# Shaping a nanobody against a folate pathway enzyme

The target is 2-amino-4-hydroxy-6-hydroxymethyldihydropteridine pyrophosphokinase, an enzyme of folate synthesis, from Verrucomicrobiae.

Target sequence: MPKIGLSLGSNLGDRLANLSIAVRRLEPVRSSEHFLVSSVYETDPVGCPPGSPSFYNATIEIETELTPLALLEETQRLEIQMGREEDHEKNAPRPIDIDLLYYGDLVVESPDLALPHPRMYQREFVLRPLREIRPDLVSEELLSSVSNQEEKVAPIEGRINVPDPV

Starting nanobody: QVQLQESGGGVVGPGGSLRLACAFSGRTASVYRIAWFRQTPGEERDFVAAIFLTFGSTSYGDFVEGRFTITRDNAKNTVNLQMNFLKPEDTADYYCAAKTVNGDPDEYDYWGQGTQVTVSS

Predicted complex (target, then binder):
Amino acid sequence: MPKIGLSLGSNLGDRLANLSIAVRRLEPVRSSEHFLVSSVYETDPVGCPPGSPSFYNATIEIETELTPLALLEETQRLEIQMGREEDHEKNAPRPIDIDLLYYGDLVVESPDLALPHPRMYQREFVLRPLREIRPDLVSEELLSSVSNQEEKVAPIEGRINVPDPV
Amino acid sequence: QVQLQESGGGVVGPGGSLRLACAFSGRTASVYRIAWFRQTPGEERDFVAAIFLTFGSTSYGDFVEGRFTITRDNAKNTVNLQMNFLKPEDTADYYCAAKTVNGDPDEYDYWGQGTQVTVSS
Repeated sequence: MPKIGLSLGSNLGDRLANLSIAVRRLEPVRSSEHFLVSSVYETDPVGCPPGSPSFYNATIEIETELTPLALLEETQRLEIQMGREEDHEKNAPRPIDIDLLYYGDLVVESPDLALPHPRMYQREFVLRPLREIRPDLVSEELLSSVSNQEEKVAPIEGRINVPDPV
Repeated sequence: QVQLQESGGGVVGPGGSLRLACAFSGRTASVYRIAWFRQTPGEERDFVAAIFLTFGSTSYGDFVEGRFTITRDNAKNTVNLQMNFLKPEDTADYYCAAKTVNGDPDEYDYWGQGTQVTVSS
């Protein structure tokens, strides 16, 4: 069963609650008890309008029976369900971003999907939470190399609320 | 800064094998992906193979058809390309290239000087 990495981000409303809701709504996608979840990190809003709130970011690792494309479609559906407009009208801030980082050791390079995520290695807000749950994928040296990038990425005290399995 | 050095090129008959090596040095902790490309004079570079160093994930160009294998030497900063069942069409200059965390994710930041592979009929 491949291990799937996901990055979660929110800069709208109750950011911690949004992350927790996203994790709960991903539960039907999971095909096993395997679940890793990082601390939540506060990060500066890069490329956003002036005055935008900071992001809360976290990473998780799950297992699924969905194909990579089916998983992408499901994460996009969840983003829409939580407030993202469908079909090309993405002008408003949305409560959640869900990015696929990796799908086992699979490499996909198509117009619709690229895995491992092509920009994850330039993103401290991805790499720092990921190192917490998968230190074998992100060495301290690799993470230090990215820190030349500028943005503050620091843990918060709150945690993603993960309900017990039924 | 990262430096790349290819080795292992040469002349071989059809159906033969060669093993190319790409040694990388300098700020090696920043390197997350190594790839091999090939080029014939007057043509665009063709993607041959790539490896993500920590995942171990590999990918290959369609023309490889299972004949080449890219691997990392865990004890060294070296990535190898084992080339089997070589065809005259595989004749080219072979380059390794590296992506680093400080570079453009859509481009390879560093390139070696190349090593010539000639498959003579």

Numbering is sequential along each chain. The target's site combines helical residues such as Met120, Tyr121 and Leu142, strand residues Tyr102 and Glu109, and loop residues including Val107, Pro116, Arg119 and Leu137. The nanobody meets it with all three binding loops, CDR1 to CDR3.

All structures and effects on binding here are computed estimates, not measurements. Each design is built from the best so far, called the working design.

## Phenylalanine 52 to leucine

Binder Phe52, in CDR2, rests against target Val107, Pro116 and Tyr121. Consider its replacement by leucine, which is predicted to worsen binding greatly. No reliable binding arrangement emerges. Leucine is still hydrophobic, so the patch probably needs the ring's breadth.

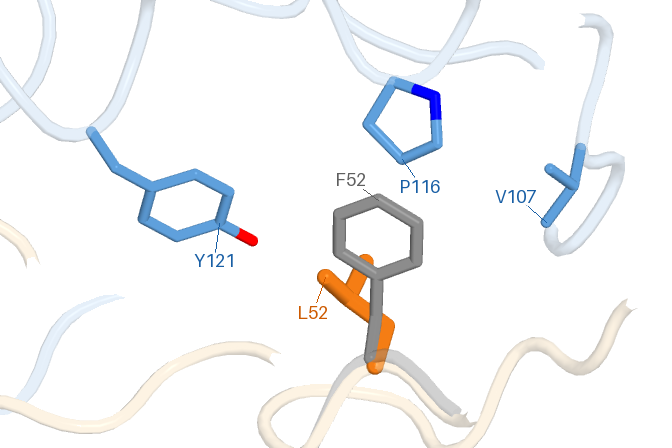
Phenylalanine 52 to leucine, laid onto the earlier pose, with the old side chain gray, the new one orange and target Val107, Pro116 and Tyr121 blue. Dashes in these pictures mark polar contacts in a single prediction; a bond that most other predictions lack is treated as absent in the text.

## Threonine 54 to asparagine

Binder Thr54, in CDR2, lies against target Leu137. Set against the working design, the asparagine variant is predicted to bind tighter. Asn54 keeps the contact and adds a hydrogen bond to the Leu137 backbone, plausibly because its amide reaches farther than threonine's hydroxyl. This becomes the working design.

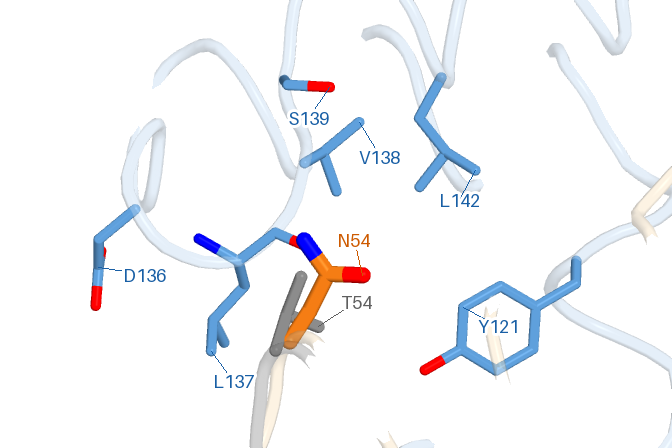
Threonine 54 to asparagine, with target Leu137 and its neighbours.

## Serine 30 to tyrosine and proline 105 to isoleucine

Binder Ser30, in CDR1, grazes target Leu142 and Ser145, while Pro105, in CDR3, sits against target Arg119 and Gln122. In the double variant, predicted recognition is far poorer. The nanobody cannot be placed with confidence. Either tyrosine's bulk or the loss of proline's rigidity could be responsible.

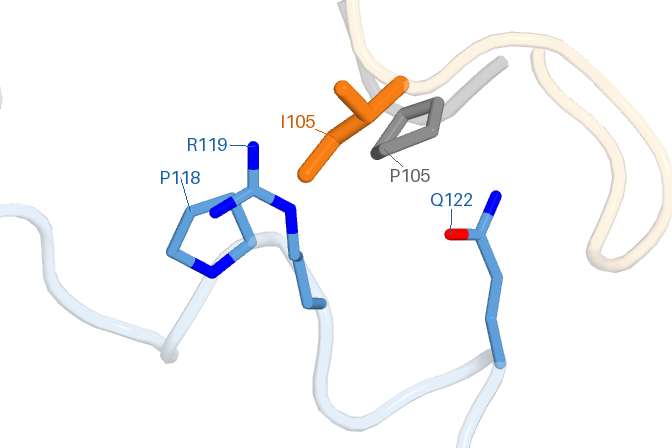
Proline 105 to isoleucine, with target Pro118, Arg119 and Gln122.

## Threonine 100 to isoleucine

Binder Thr100, in CDR3, only brushes target Gln122. Isoleucine here, compared with the working design, is predicted to reduce affinity. Ile100 makes no lasting target contact. The backbones of binder Asn102 and Gly103 gain hydrogen bonds to target Tyr121 and Gln122, respectively, but binder Phe55 loses its contact with Tyr121. The lost packing may outweigh the new bonds.

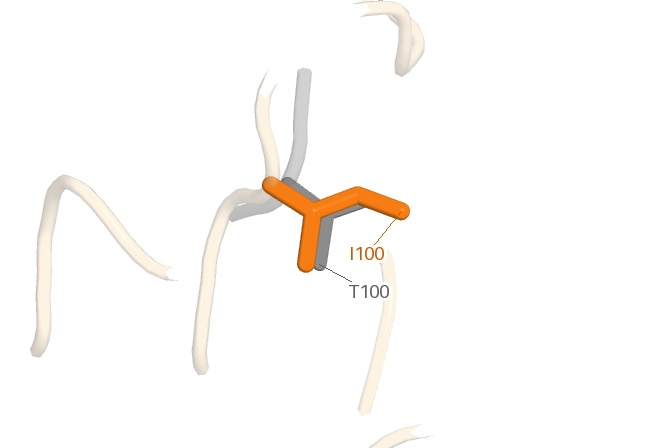
Threonine 100 to isoleucine, with no target residue near enough to draw.

## Serine 30 to threonine

Binder Ser30 lightly touches target Leu142 and Ser145. Consider threonine here, which is expected to leave binding about the same. Thr30 skims only Ser145, suggesting that an extra methyl group matters little at this edge. Serine stays.

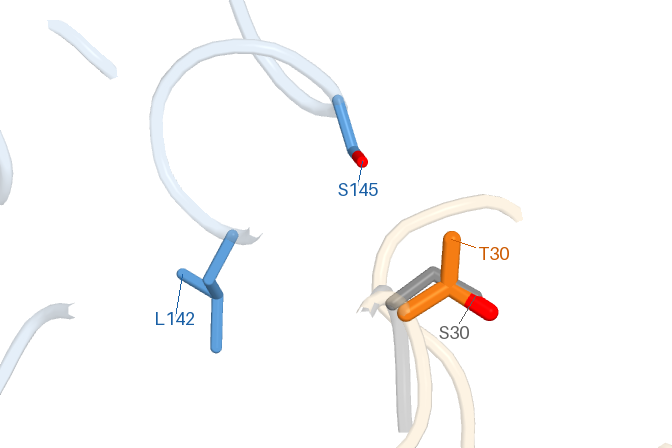
Serine 30 to threonine, with target Leu142 and Ser145.

## Phenylalanine 55 to glutamine

Binder Phe55, in CDR2, nestles among target Tyr102, Pro116, Met120, Tyr121 and Leu137. Against the working design, the glutamine variant is predicted to bind more weakly. Gln55 still meets Tyr102 and Leu137 and hydrogen-bonds to Tyr121, but gives up Pro116 and Met120. Binder Val101 also loses target Leu142. A polar amide seems a poor substitute for a ring in this hydrophobic pocket.

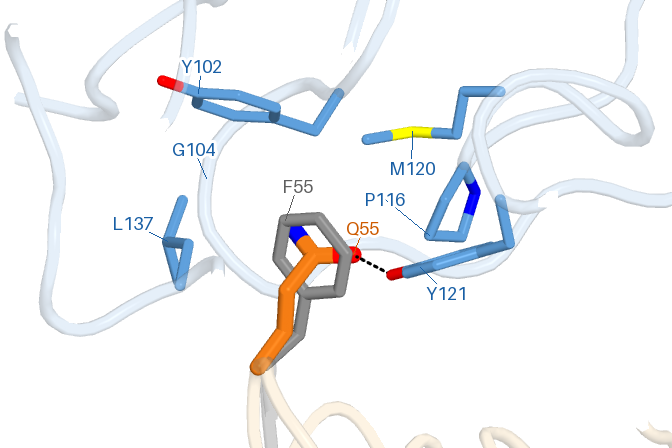
Phenylalanine 55 to glutamine, with target Tyr102, Pro116, Met120, Tyr121 and Leu137.

## Tyrosine 32 to alanine and asparagine 54 to glutamine

Binder Tyr32, in CDR1, leans on target Tyr121, and binder Asn54 bonds to the backbone of target Leu137. With both replaced, modelled recognition is much poorer. No convincing complex forms. Alanine removes a ring and glutamine may push the amide too far, but their effects cannot be separated here.

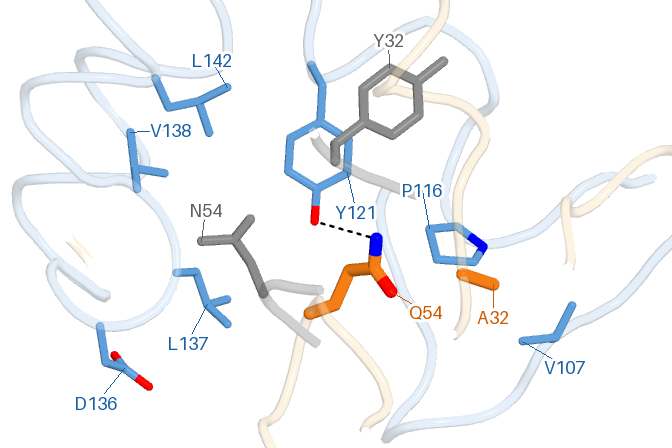
Tyrosine 32 to alanine and asparagine 54 to glutamine, with target residues including Tyr121 and Leu137.

## Isoleucine 34 to methionine and threonine 58 to alanine

Binder Ile34, in CDR1, has no persistent target contact, and Thr58, in CDR2, just reaches target Val107. Together, the replacements are predicted to enhance affinity. Met34 likewise stays off the target and Ala58 still grazes Val107, so the contacts do not explain the gain, and neither replacement can take sole credit. Both join Asn54 in the working design.

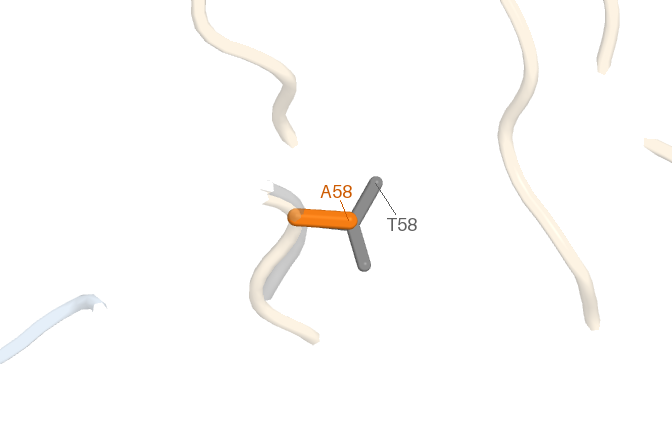
Threonine 58 to alanine, with no target residue near enough to draw.

## Serine 30 to threonine, alongside Met34 and Ala58

In the updated working design, Ser30 still brushes target Leu142 and Ser145. Consider threonine in this setting, which leaves predicted binding essentially unchanged. Thr30 again only grazes Ser145, consistent with a peripheral role, and is not kept.

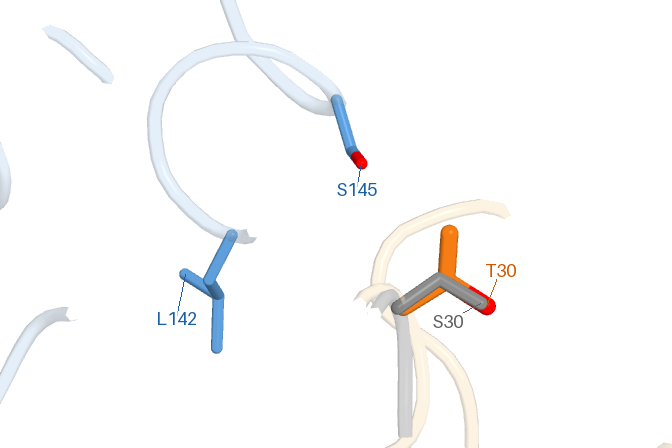
Serine 30 to threonine, beside target Leu142 and Ser145.

## Phenylalanine 55 to tyrosine

Binder Phe55 occupies the pocket around target Met120, and tyrosine adds a hydroxyl to its ring. Against the working design, this variant is predicted to bind far more weakly. The nanobody adopts a different pose, with Tyr55 hydrogen-bonding to target Glu27 and lying against Arg30, Ser31, Ser32 and Glu33. The original pocket may lack room or a partner for the hydroxyl.

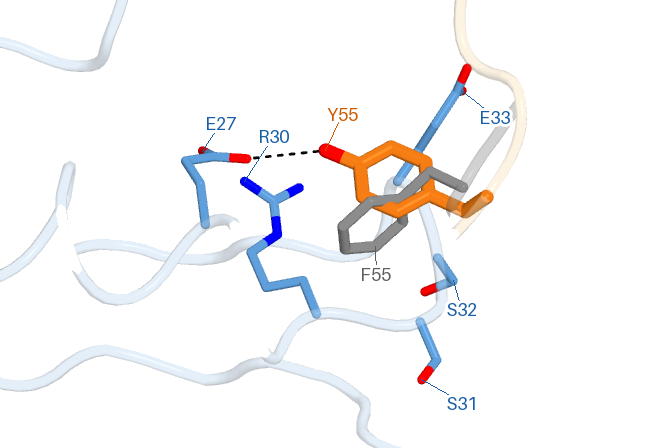
Phenylalanine 55 to tyrosine, with the old binder laid onto the new pose beside target Glu27 and Arg30 to Glu33.

## Tyrosine 32 to aspartate

Binder Tyr32 contacts target Tyr121. In the aspartate variant, predicted recognition is far poorer. No dependable pose is found. This single replacement suggests that the contact between the tyrosines matters and that a short, charged side chain cannot stand in.

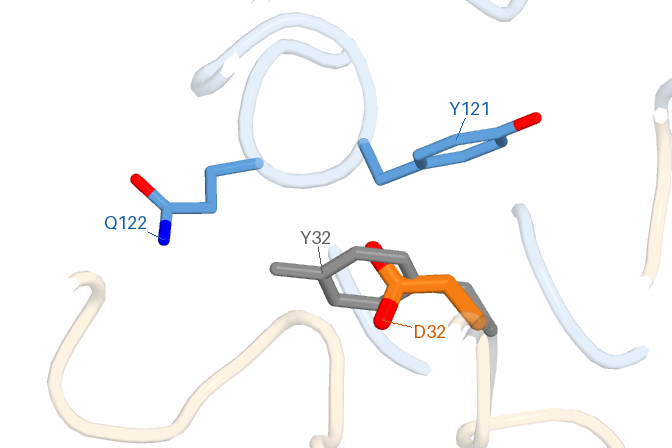
Tyrosine 32 to aspartate, with target Tyr121 and Gln122.

## Serine 59 to phenylalanine

Binder Ser59, in CDR2, sits against target Val107. Phenylalanine here, compared with the working design, is predicted to reduce affinity. Phe59 touches both Val107 and target Glu109, so more contact does not guarantee improvement. A bulky ring may be unwelcome beside the charged glutamate, which pairs with binder Arg33.

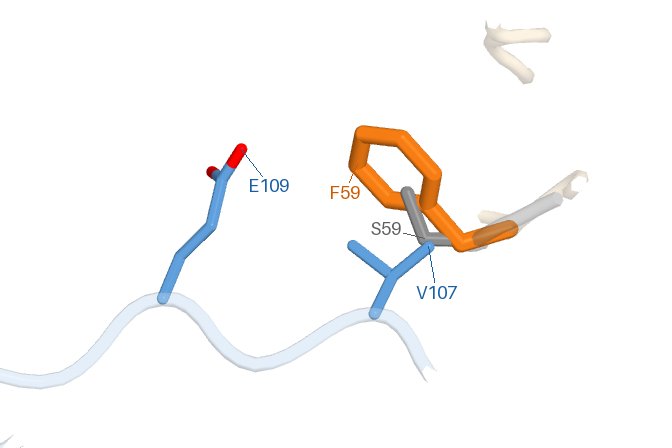
Serine 59 to phenylalanine, with target Val107 and Glu109.

## Phenylalanine 55 to glutamate

Binder Phe55 has target Pro116, Met120 and Leu137 among its neighbours. Consider glutamate here, which is predicted to worsen binding severely. The nanobody's placement becomes uncertain. Burying a charge in a nonpolar pocket is costly, which may explain why glutamate fares worse than the similarly sized glutamine.

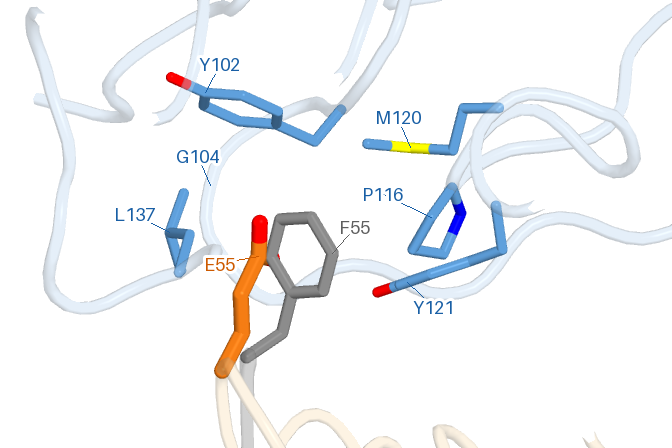
Phenylalanine 55 to glutamate, laid onto the earlier pose, with target residues including Pro116, Met120 and Leu137.

## Tyrosine 32 to asparagine and asparagine 54 to serine

Binder Tyr32 and Asn54 engage target Tyr121 and Leu137, respectively. Against the working design, the double variant is expected to bind much more weakly. It yields no trustworthy pose. Losing the ring could suffice, as the aspartate design suggests, though serine may also fall short of the Leu137 backbone.

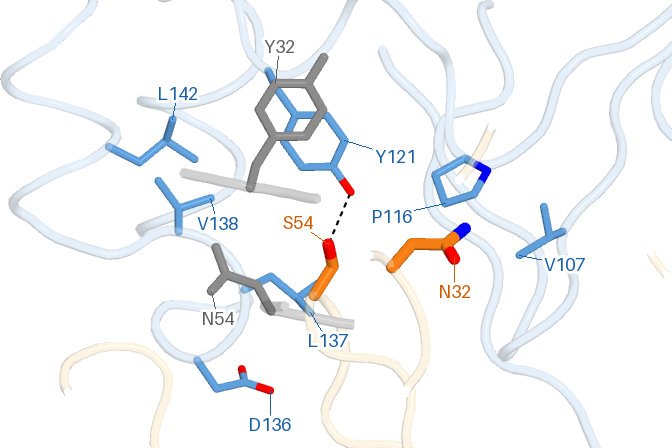
Tyrosine 32 to asparagine and asparagine 54 to serine, with target residues including Tyr121 and Leu137.

## Tyrosine 32 to valine and threonine 100 to glutamine

Binder Tyr32 rests on target Tyr121, while binder Thr100 skims target Gln122. In this variant, computed recognition is far poorer. No arrangement is well supported. Valine, though hydrophobic, may be too small to replace the ring, but Gln100 could contribute too.

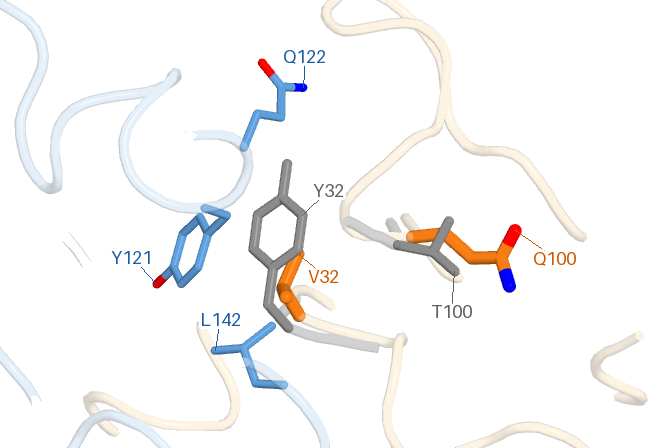
Tyrosine 32 to valine and threonine 100 to glutamine, with target Tyr121, Gln122 and Leu142.

## Arginine 27 to histidine

Binder Arg27, in CDR1, makes glancing contact with target Ser145. Histidine here, compared with the working design, is predicted to roughly preserve affinity. His27 has no stable target contact, so the original touch probably contributes little. Arginine stays.

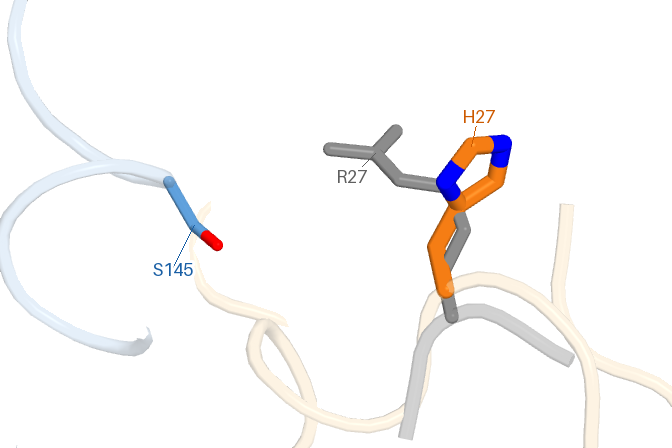
Arginine 27 to histidine, with target Ser145.

## Serine 59 to tyrosine and glycine 103 to glutamate

Binder Ser59 meets target Val107, and Gly103, in CDR3, brushes target Gln122. Consider this pair of replacements, which is predicted to worsen binding greatly. No clear complex emerges. A ring at position 59 may again fit poorly, and glutamate may restrict a loop that relies on glycine's flexibility, but neither effect is isolated.

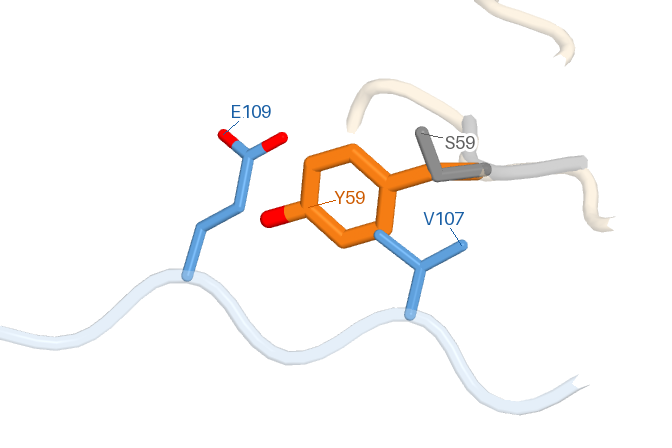
Serine 59 to tyrosine, with target Val107 and Glu109.

## Phenylalanine 55 to serine

Binder Phe55 sits in the pocket bordered by target Tyr102 and Tyr121. Against the working design, the serine variant is predicted to bind far more weakly. Its position on the target is unresolved. Small, polar serine presumably leaves the pocket unfilled, without the partial contact that glutamine manages.

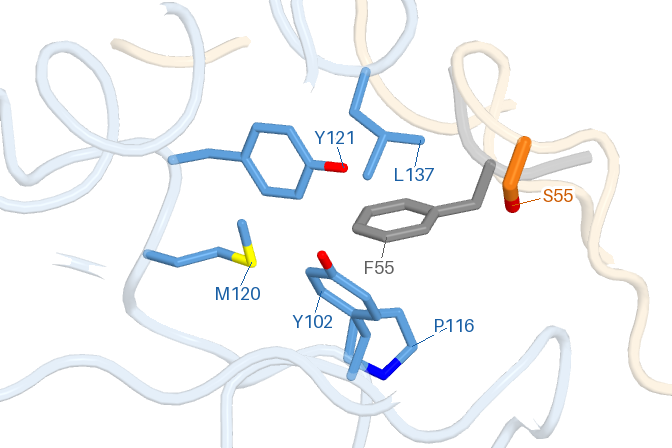
Phenylalanine 55 to serine, laid onto the earlier pose, with target Tyr102, Pro116, Met120, Tyr121 and Leu137.

## The resulting design

The best design carries threonine 54 to asparagine, isoleucine 34 to methionine and threonine 58 to alanine. It is predicted to bind better than the starting nanobody, and its interface is modelled with moderate confidence.

Final sequence: QVQLQESGGGVVGPGGSLRLACAFSGRTASVYRMAWFRQTPGEERDFVAAIFLNFGSASYGDFVEGRFTITRDNAKNTVNLQMNFLKPEDTADYYCAAKTVNGDPDEYDYWGQGTQVTVSS

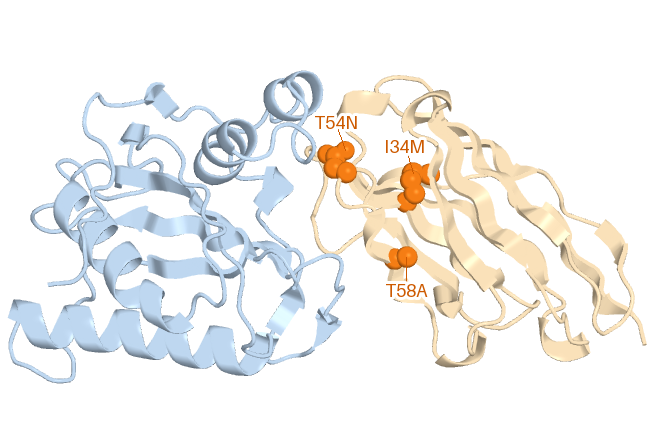
The whole final complex, with the target pale blue, the binder pale orange and the side chains that differ from the start as orange spheres.

## What this target wants from a binder

The predictions favor aromatic side chains around target Tyr121, supplied by binder Tyr32, Phe52 and Phe55. At binder position 54 they favor asparagine, which bonds to the backbone of target Leu137. Met34 and Ala58 are favored as a pair, for reasons the contacts do not reveal.

Around this core, binder Arg33 and Asp106 form modelled salt bridges with target Glu109 and Arg119, respectively. Binder Ser57 bonds to the backbone of target Asp105, and binder Val101 lies against target Tyr121, Leu142, Ser145 and Val146. These positions are never varied, so their preferences remain untested.

The predictions argue against shrinking the core rings or making them more polar, even by one hydroxyl on Phe55. They also disfavor a bulky ring at binder position 59 and isoleucine at position 100. At the rim, binder His27 or Thr30 is tolerated but brings no predicted gain.